Mutations in a nanobody designed against ribonuclease VapC

The target is ribonuclease VapC from Actinomycetes: MTRWYLDTSAALKLLVDESESAELDSAIATASDVASCYLLETELRRAIARYDGLTQSDASDLLDRVDLHEVPPSLFREAGLLPGDALRSLDALHVAAAIRLGVDVVATYDRRMQQAVVAAGMRVVASGQDS

The starting nanobody, numbered sequentially along its chain, is: QVQLVESGGGLVQAGDSLRVSCAGSGFTFSEVLMGWFRQAPGKEREFVASISSSGRTNYADSVRGRFTISRDNAESMMYLQMNSLKPEDTAVYYCAAQPGKLRPVNRPSNVGYWGQGTQVTVSS

The two are predicted to dock like this:
Amino acid sequence: MTRWYLDTSAALKLLVDESESAELDSAIATASDVASCYLLETELRRAIARYDGLTQSDASDLLDRVDLHEVPPSLFREAGLLPGDALRSLDALHVAAAIRLGVDVVATYDRRMQQAVVAAGMRVVASGQDS
Amino acid sequence: QVQLVESGGGLVQAGDSLRVSCAGSGFTFSEVLMGWFRQAPGKEREFVASISSSGRTNYADSVRGRFTISRDNAESMMYLQMNSLKPEDTAVYYCAAQPGKLRPVNRPSNVGYWGQGTQVTVSS
């Protein structure tokens, strides 16, 4: 039983038509549970407005398949206390959410988030990304 | 295993209506995002409409307002009601699904399974 966390960069990768997109979708299909937090909804819907080939319906279809969790005040504190000065605030909230949810894998293409995820003892998946 | 079987195609006059159907088997129908695509002679297969497991619909601009997608999960059926048909709607219509994956059924590269297609011909 493998629990995955999905951030916005990975969600966008799933929606675009790239070779990495199919690889990531196949990898995530092995998960028994795919979770995120409600930041994903806002970030994804705002990001896809910049893509001519993507619609809000595409975002809704994806988000219907993700278990979205609330971001309570205590999670903001935990995100703020994460070590390192390179991680941006919204990415820190994603990392803190993944830690609290006890996920096995974080799917993200953001290299700073990848470093924070590994430092927190979780695994990273970014199918098709150069090392 | 996964099977998608279309029916209901035929020859109609411009302005007529037609309903095509897709029977799905070999997967949990109620949990799968499904769609309709079409392919006119000499053209690439293009998106027509999709319907989520919860019944949320999406349409290509060329058919919005004329076509209605629906599903009956109890019967494992998906439908496409095509009203105000035009000669440019002439195509083979394909049922599409991608069981077990997260990507939407909104372009041919995302589709894991296709039906055999049903011909719709609209004469002027």
């Amino acid at each position: 039983m493998t629990r995955w966390y999905l951030d916005t960069s990975a969600a966008l990768k799933l929606l675009v038509d790239e070779s990495e997109s199919a690889e990531l979708d196949s990898a995530i299909a092995t998960a028994s549970d795919v979770a995120s937090c409600y930041l994903l909804e806002t970030e994804l819907r705002r990001a896809i407005a910049r893509y001519d080939g993507l619609t809000q319906s595409d975002a809704s279809d994806l988000l219907d398949r993700v278990d979205l969790h609330e971001v309570p005040p205590s999670l903001f504190r935990e995100a703020g206390l994460l070590p390192g000065d390179a991680l941006r605030s919204l990415d820190a909230l994603h990392v803190a959410a993944a830690i609290r949810l006890g996920v096995d894998v974080v799917a993200t293409y953001d290299r700073r988030m990848q470093q924070a995820v590994v430092a927190a003892g979780m695994r990273v998946v970014a199918s098709g990304q150069d090392s | 295993q996964v099977q998608l079987v279309e029916s209901g195609g035929g020859l109609v006059q411009a302005g007529d209506s037609l309903r095509v159907s897709c029977a799905g088997s070999g997967f949990t129908f109620s949990e799968v995002l499904m769609g309709w695509f079409r392919q006119a002679p000499g053209k690439e297969r293009e998106f027509v409409a999709s319907i989520s497991s919860s019944g949320r619909t999406n349409y290509a601009d060329s058919v919005r307002g004329r076509f209605t997608i629906s599903r009956d999960n109890a019967e494992s059926m998906m439908y496409l009601q095509m009203n105000s048909l035009k000669p440019e709607d002439t195509a083979v219509y394909y049922c599409a699904a991608q069981p077990g994956k997260l990507r939407p059924v909104n372009r041919p590269s995302n589709v894991g399974y296709w039906g055999q297609g049903t011909q719709v011909t609209v004469s002027s």

All structures and binding outcomes described here are computational predictions, and none comes from an assay.

The predicted effect of the first candidate, N58Q/K101W, on binding is favorable. In CDR3, Lys101 lay against target Asp25 and hydrogen-bonded to Ser26, whereas Trp101, in a shifted pose, packs against target Leu14, Ile28, Val34, Leu62 and Arg65. This largely nonpolar patch plausibly suits an indole ring. In CDR2, Gln58 keeps the contact with target Ser57 and adds a hydrogen bond to Asp61. Either mutation may contribute, and both are carried forward in the parent, the best design so far.

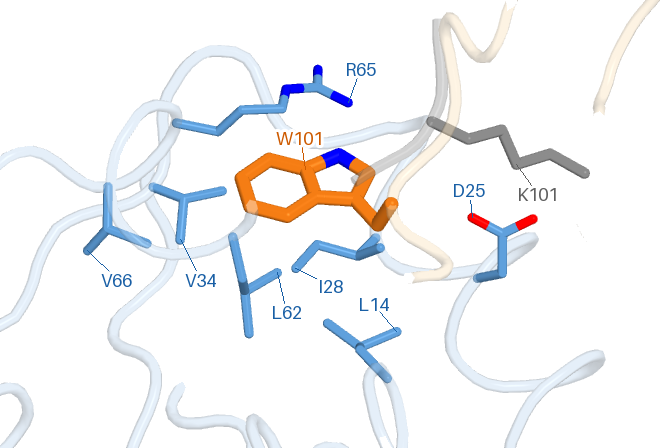
K101W is shown with target Leu14, Asp25, Ile28, Val34, Leu62 and Arg65, with the old side chain gray, the new one orange and target residues blue. Only one of the repeated predictions is pictured each time, with dashes for its possible hydrogen bonds; only those that persist from model to model count as bonds in the text.

The binder with G100L/L102W is predicted to underperform the parent by a wide margin. In the parent's CDR3, the Gly100 backbone hydrogen-bonds to target Arg65, and Leu102 rests on target Leu14, Ser21 and Asp25. The candidate cannot be placed reliably, so crowding by the larger side chains is only a possible cause.

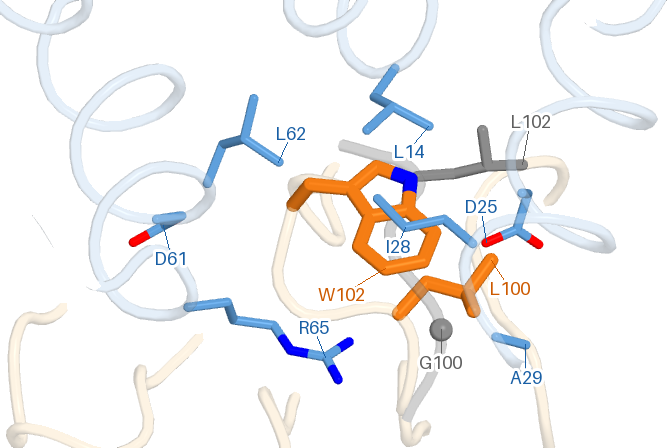
G100L/L102W is laid onto the parent's pose beside target Leu14, Asp25, Ile28 and Arg65.

On its own, G100L sharply lowers predicted affinity. Again no dependable pose emerges, so this mutation is enough to do the damage without L102W. Glycine may permit a loop shape, or a close approach to target Arg65, that leucine cannot.

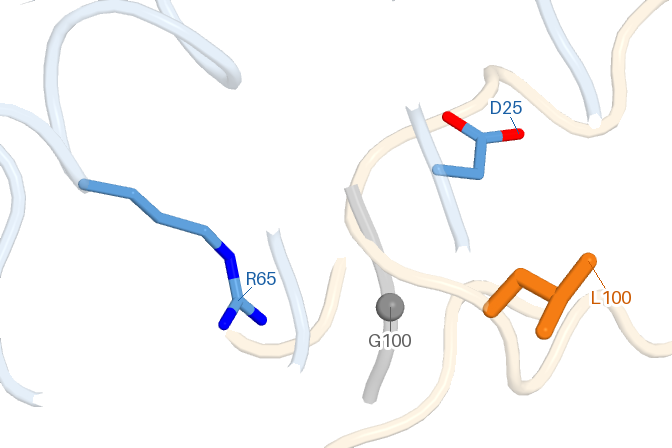
G100L is shown with target Asp25 and Arg65.

For R103F, the computed effect on binding is favorable. In the parent, CDR3 residue Arg103 lies against target Leu15, Asp61 and Leu62, close to the like charge of target Arg65. Phe103 keeps the backbone hydrogen bond to target Leu14 and packs against Asp61, Leu62 and Arg65 itself. The gain probably comes from replacing charge repulsion with nonpolar contact. This candidate becomes the parent.

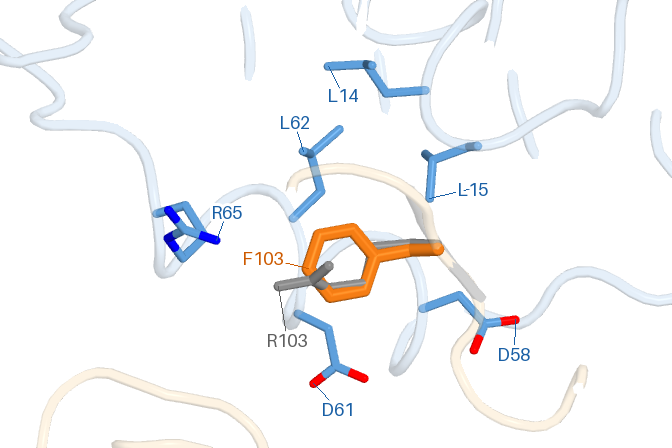
R103F is shown with target Leu14, Leu15, Asp61, Leu62 and Arg65.

The binder with R56L/F103M roughly matches the parent in predicted binding. In CDR2, Leu56 gives up the salt bridges from Arg56 to target Asp61 and Asp64, but still touches Ser60 and lies against Asp64. Met103 preserves the contacts of Phe103 except that with target Arg65, and binder Ser54 gains hydrogen bonding to target Asp64. These changes may offset one another, and the parent is retained.

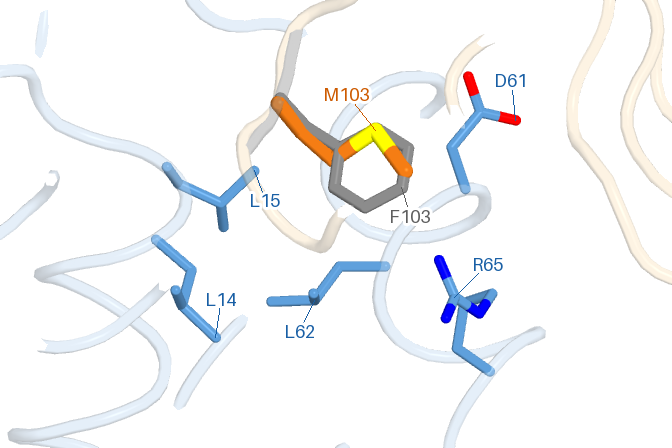
F103M is shown with target Leu14, Leu15, Asp61, Leu62 and Arg65.

Together, W101K/P104F greatly lower predicted affinity. Lysine replaces the binder's indole on the nonpolar patch with a flexible, charged chain, while phenylalanine replaces a CDR3 proline that sat against target Leu54 and Asp58. Either could disrupt the loop's fit, but there is no trustworthy pose to show how.

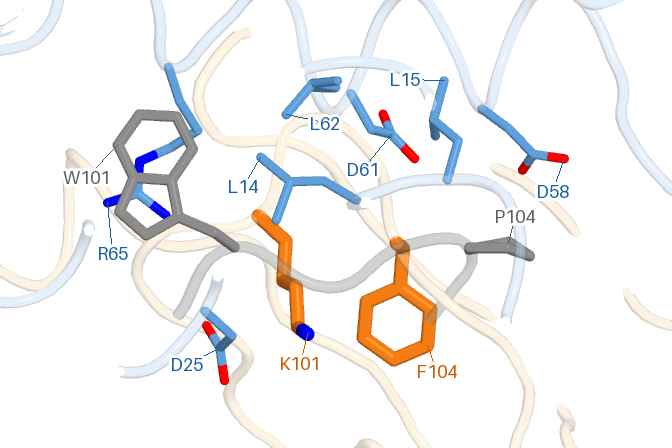
W101K/P104F is laid onto the parent's pose beside target Leu14, Asp25, Asp58, Leu62 and Arg65.

The modelled effect of R56K on binding is strongly unfavorable. Binder Arg56 bridges target Asp61 and Asp64 while lying against Ser60, whereas Lys56 keeps only the salt bridge to Asp64. Positive charge alone therefore seems insufficient. Since leucine was tolerated alongside F103M and also reached target Ser60, packing may be an important part of this position's role.

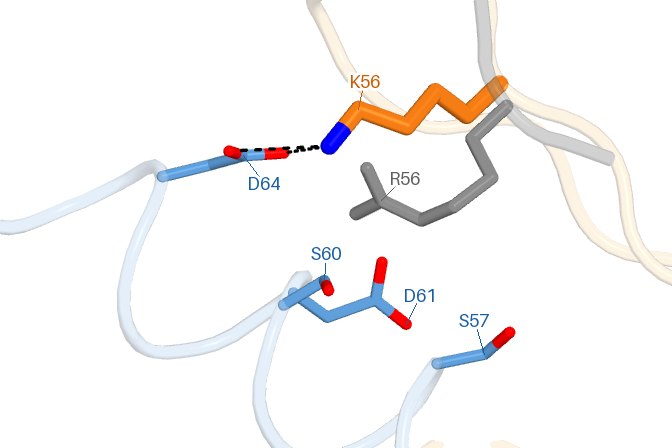
R56K is shown with target Ser57, Ser60, Asp61 and Asp64.

The candidate with P99K is expected to bind about as well as the parent, and is not adopted. The backbone hydrogen bond from CDR3 residue Pro99 to target Arg65 disappears, and Lys99 finds no lasting partner. Binder Gln98 hydrogen-bonds to that arginine instead, which may compensate.

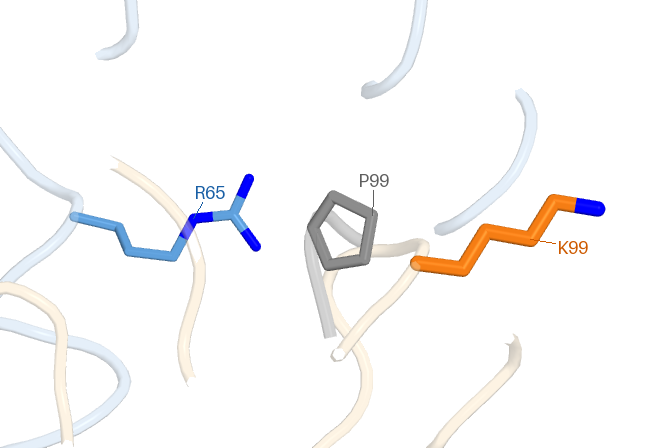
P99K is shown with target Arg65.

S54R leaves predicted affinity essentially unchanged. Ser54 in CDR2 only grazes target Asp64, while Arg54 packs against it and forms a salt bridge. The added contact brings no clear benefit, perhaps because ordering and desolvating a long, charged side chain has its own cost. The parent keeps serine.

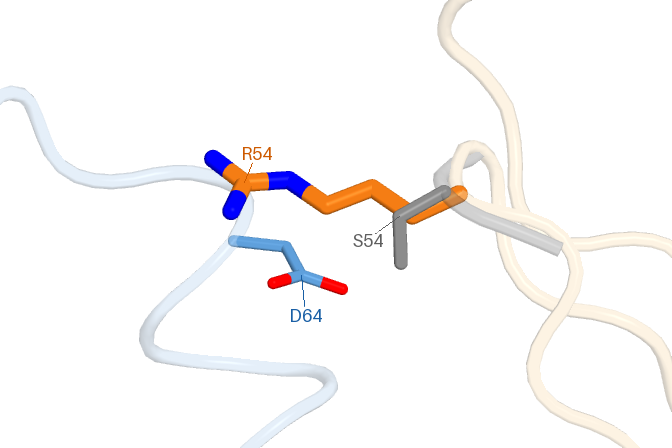
S54R is shown with target Asp64.

For S52V/R56K, the predicted effect on binding is strongly unfavorable. In CDR2, Val52 merely brushes target Asp61, much as serine did. Lys56 forms a salt bridge with target Asp61 but loses Ser60 and Asp64. Binder Leu33 also parts from target Asp61, and binder Gln58 from target Ser57. R56K was very costly alone, so the valine's own effect is unclear.

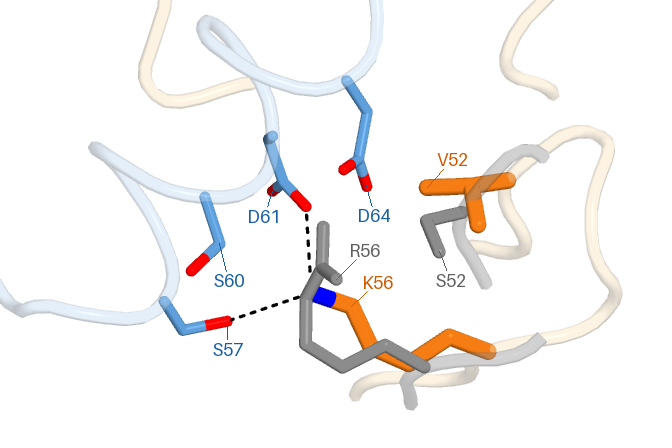
S52V/R56K is shown with target Ser57, Ser60, Asp61 and Asp64.

The binder with L33P/F103I falls far below the parent in computed binding. Leu33 in CDR1 rested on target Asp61, whereas Pro33 only skims target Arg65. Ile103 retains the backbone hydrogen bond to target Leu14 and trades contact with Arg65 for Leu15 and Asp58. Proline may distort the binder's backbone as well as remove packing, but neither mutation is tested alone.

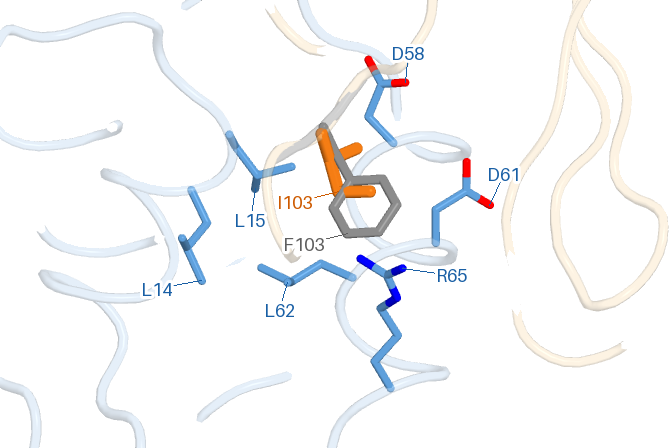
F103I is shown with target Leu14, Leu15, Asp58, Asp61, Leu62 and Arg65.

The pair S52N/N106S raises predicted affinity. Where binder Ser52 scarcely reached target Asp61 and Asp64, Asn52 hydrogen-bonds to both, as suits a longer side chain with an amide donor. The gain comes despite some losses, including the salt bridge from binder Arg56 to target Asp61. Position 106 in CDR3 has no persistent target contact before or after, so the contacts point toward Asn52, although its effect is not isolated. Both mutations enter the parent.

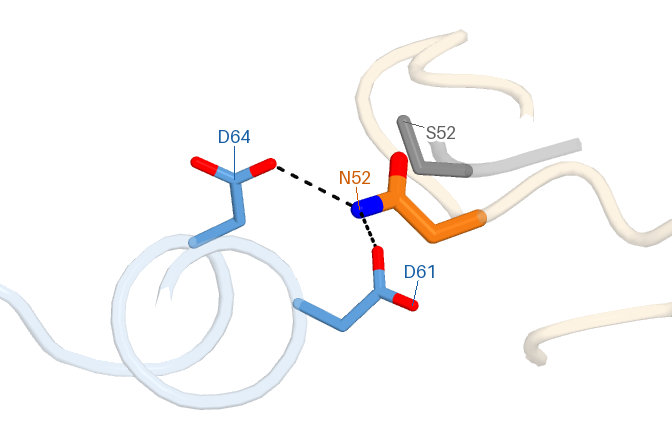
S52N is shown with target Asp61 and Asp64.

The computed effect of L33T/P104R on binding is strongly unfavorable. The mutations replace the binder leucine that contacts target Asp61 and the proline that contacts target Leu54 and Asp58. Lost packing or a looser CDR3 could be responsible, but the modelled complex is too uncertain to tell.

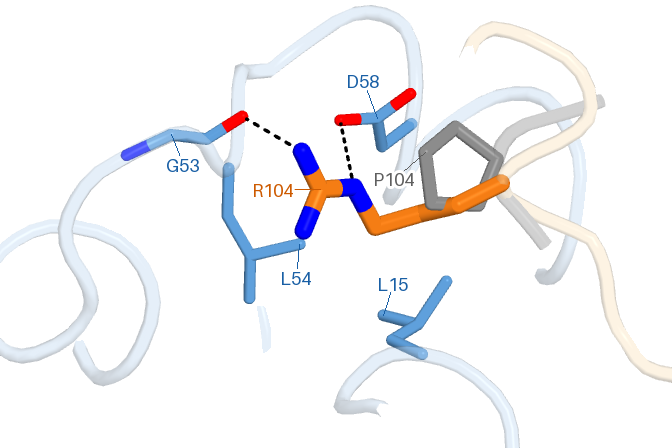
P104R is shown with target Leu15, Gly53, Leu54 and Asp58.

The binder with R56T/W101T is predicted to underperform the parent severely, and it has no reliable placement on the target. Threonine is probably too short either to span target Ser60 and Asp64, as binder Arg56 does, or to cover the nonpolar patch beneath binder Trp101.

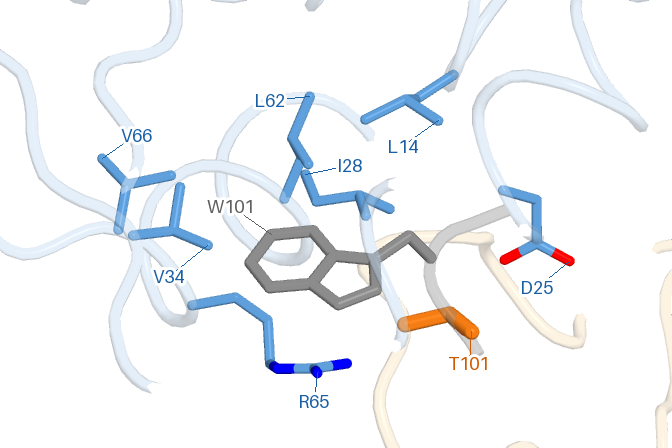
W101T is laid onto the parent's pose beside target Leu14, Ile28, Val34, Leu62 and Arg65.

L33V/R56N lowers predicted affinity. Binder Val33 still packs against target Asp61, but Asn56 loses the arginine's hold on target Ser60 and Asp64. New hydrogen bonds from binder Ser53 and Ser54 to target Asp64 apparently do not make up the difference. The contacts implicate position 56 without excluding a cost from valine, and the parent stands.

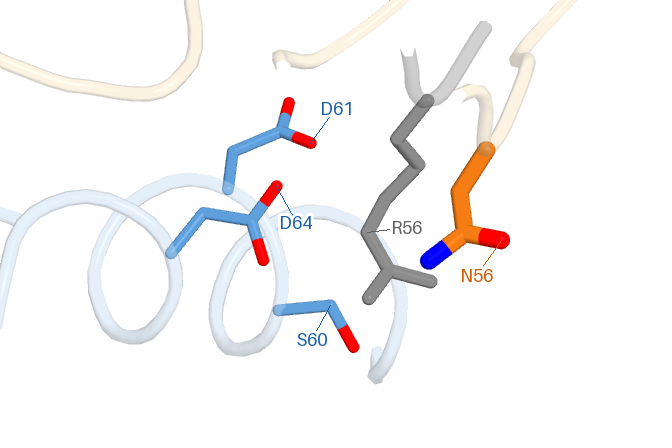
R56N is shown with target Ser60, Asp61 and Asp64.

The best design overall carries S52N/N58Q/K101W/R103F/N106S. Its interface is modelled with confidence, and it is predicted to bind far better than the starting nanobody. Its sequence is: QVQLVESGGGLVQAGDSLRVSCAGSGFTFSEVLMGWFRQAPGKEREFVASINSSGRTQYADSVRGRFTISRDNAESMMYLQMNSLKPEDTAVYYCAAQPGWLFPVSRPSNVGYWGQGTQVTVSS

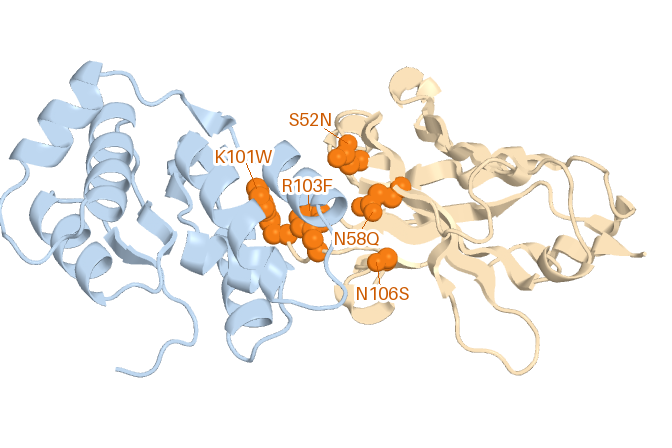
The whole final complex is shown with the target pale blue, the binder pale orange and the side chains that differ from the start as orange spheres.

The predictions favor a binder that meets this target with a nonpolar CDR3 and a polar CDR2. In CDR3, they favor a large aromatic residue, Trp101, on the patch formed by target Leu14, Ile28, Val34 and Leu62, and an uncharged, hydrophobic residue such as Phe103 near target Arg65. Binder Gly100 is best preserved, as are Leu102, Pro104 and the CDR1 residue Leu33, although the evidence for these three comes only from paired mutations. In CDR2, the favored design presents the amides of Asn52 and Gln58 to the acidic helix face bearing target Asp58, Asp61 and Asp64, while binder Arg56 supplies both packing and a salt bridge.

The predictions argue against leucine at binder position 100, arginine at 103, small or charged residues at 101, and lysine or short polar residues at 56. Extra positive charge at binder positions 54 or 99 brings no expected gain in affinity.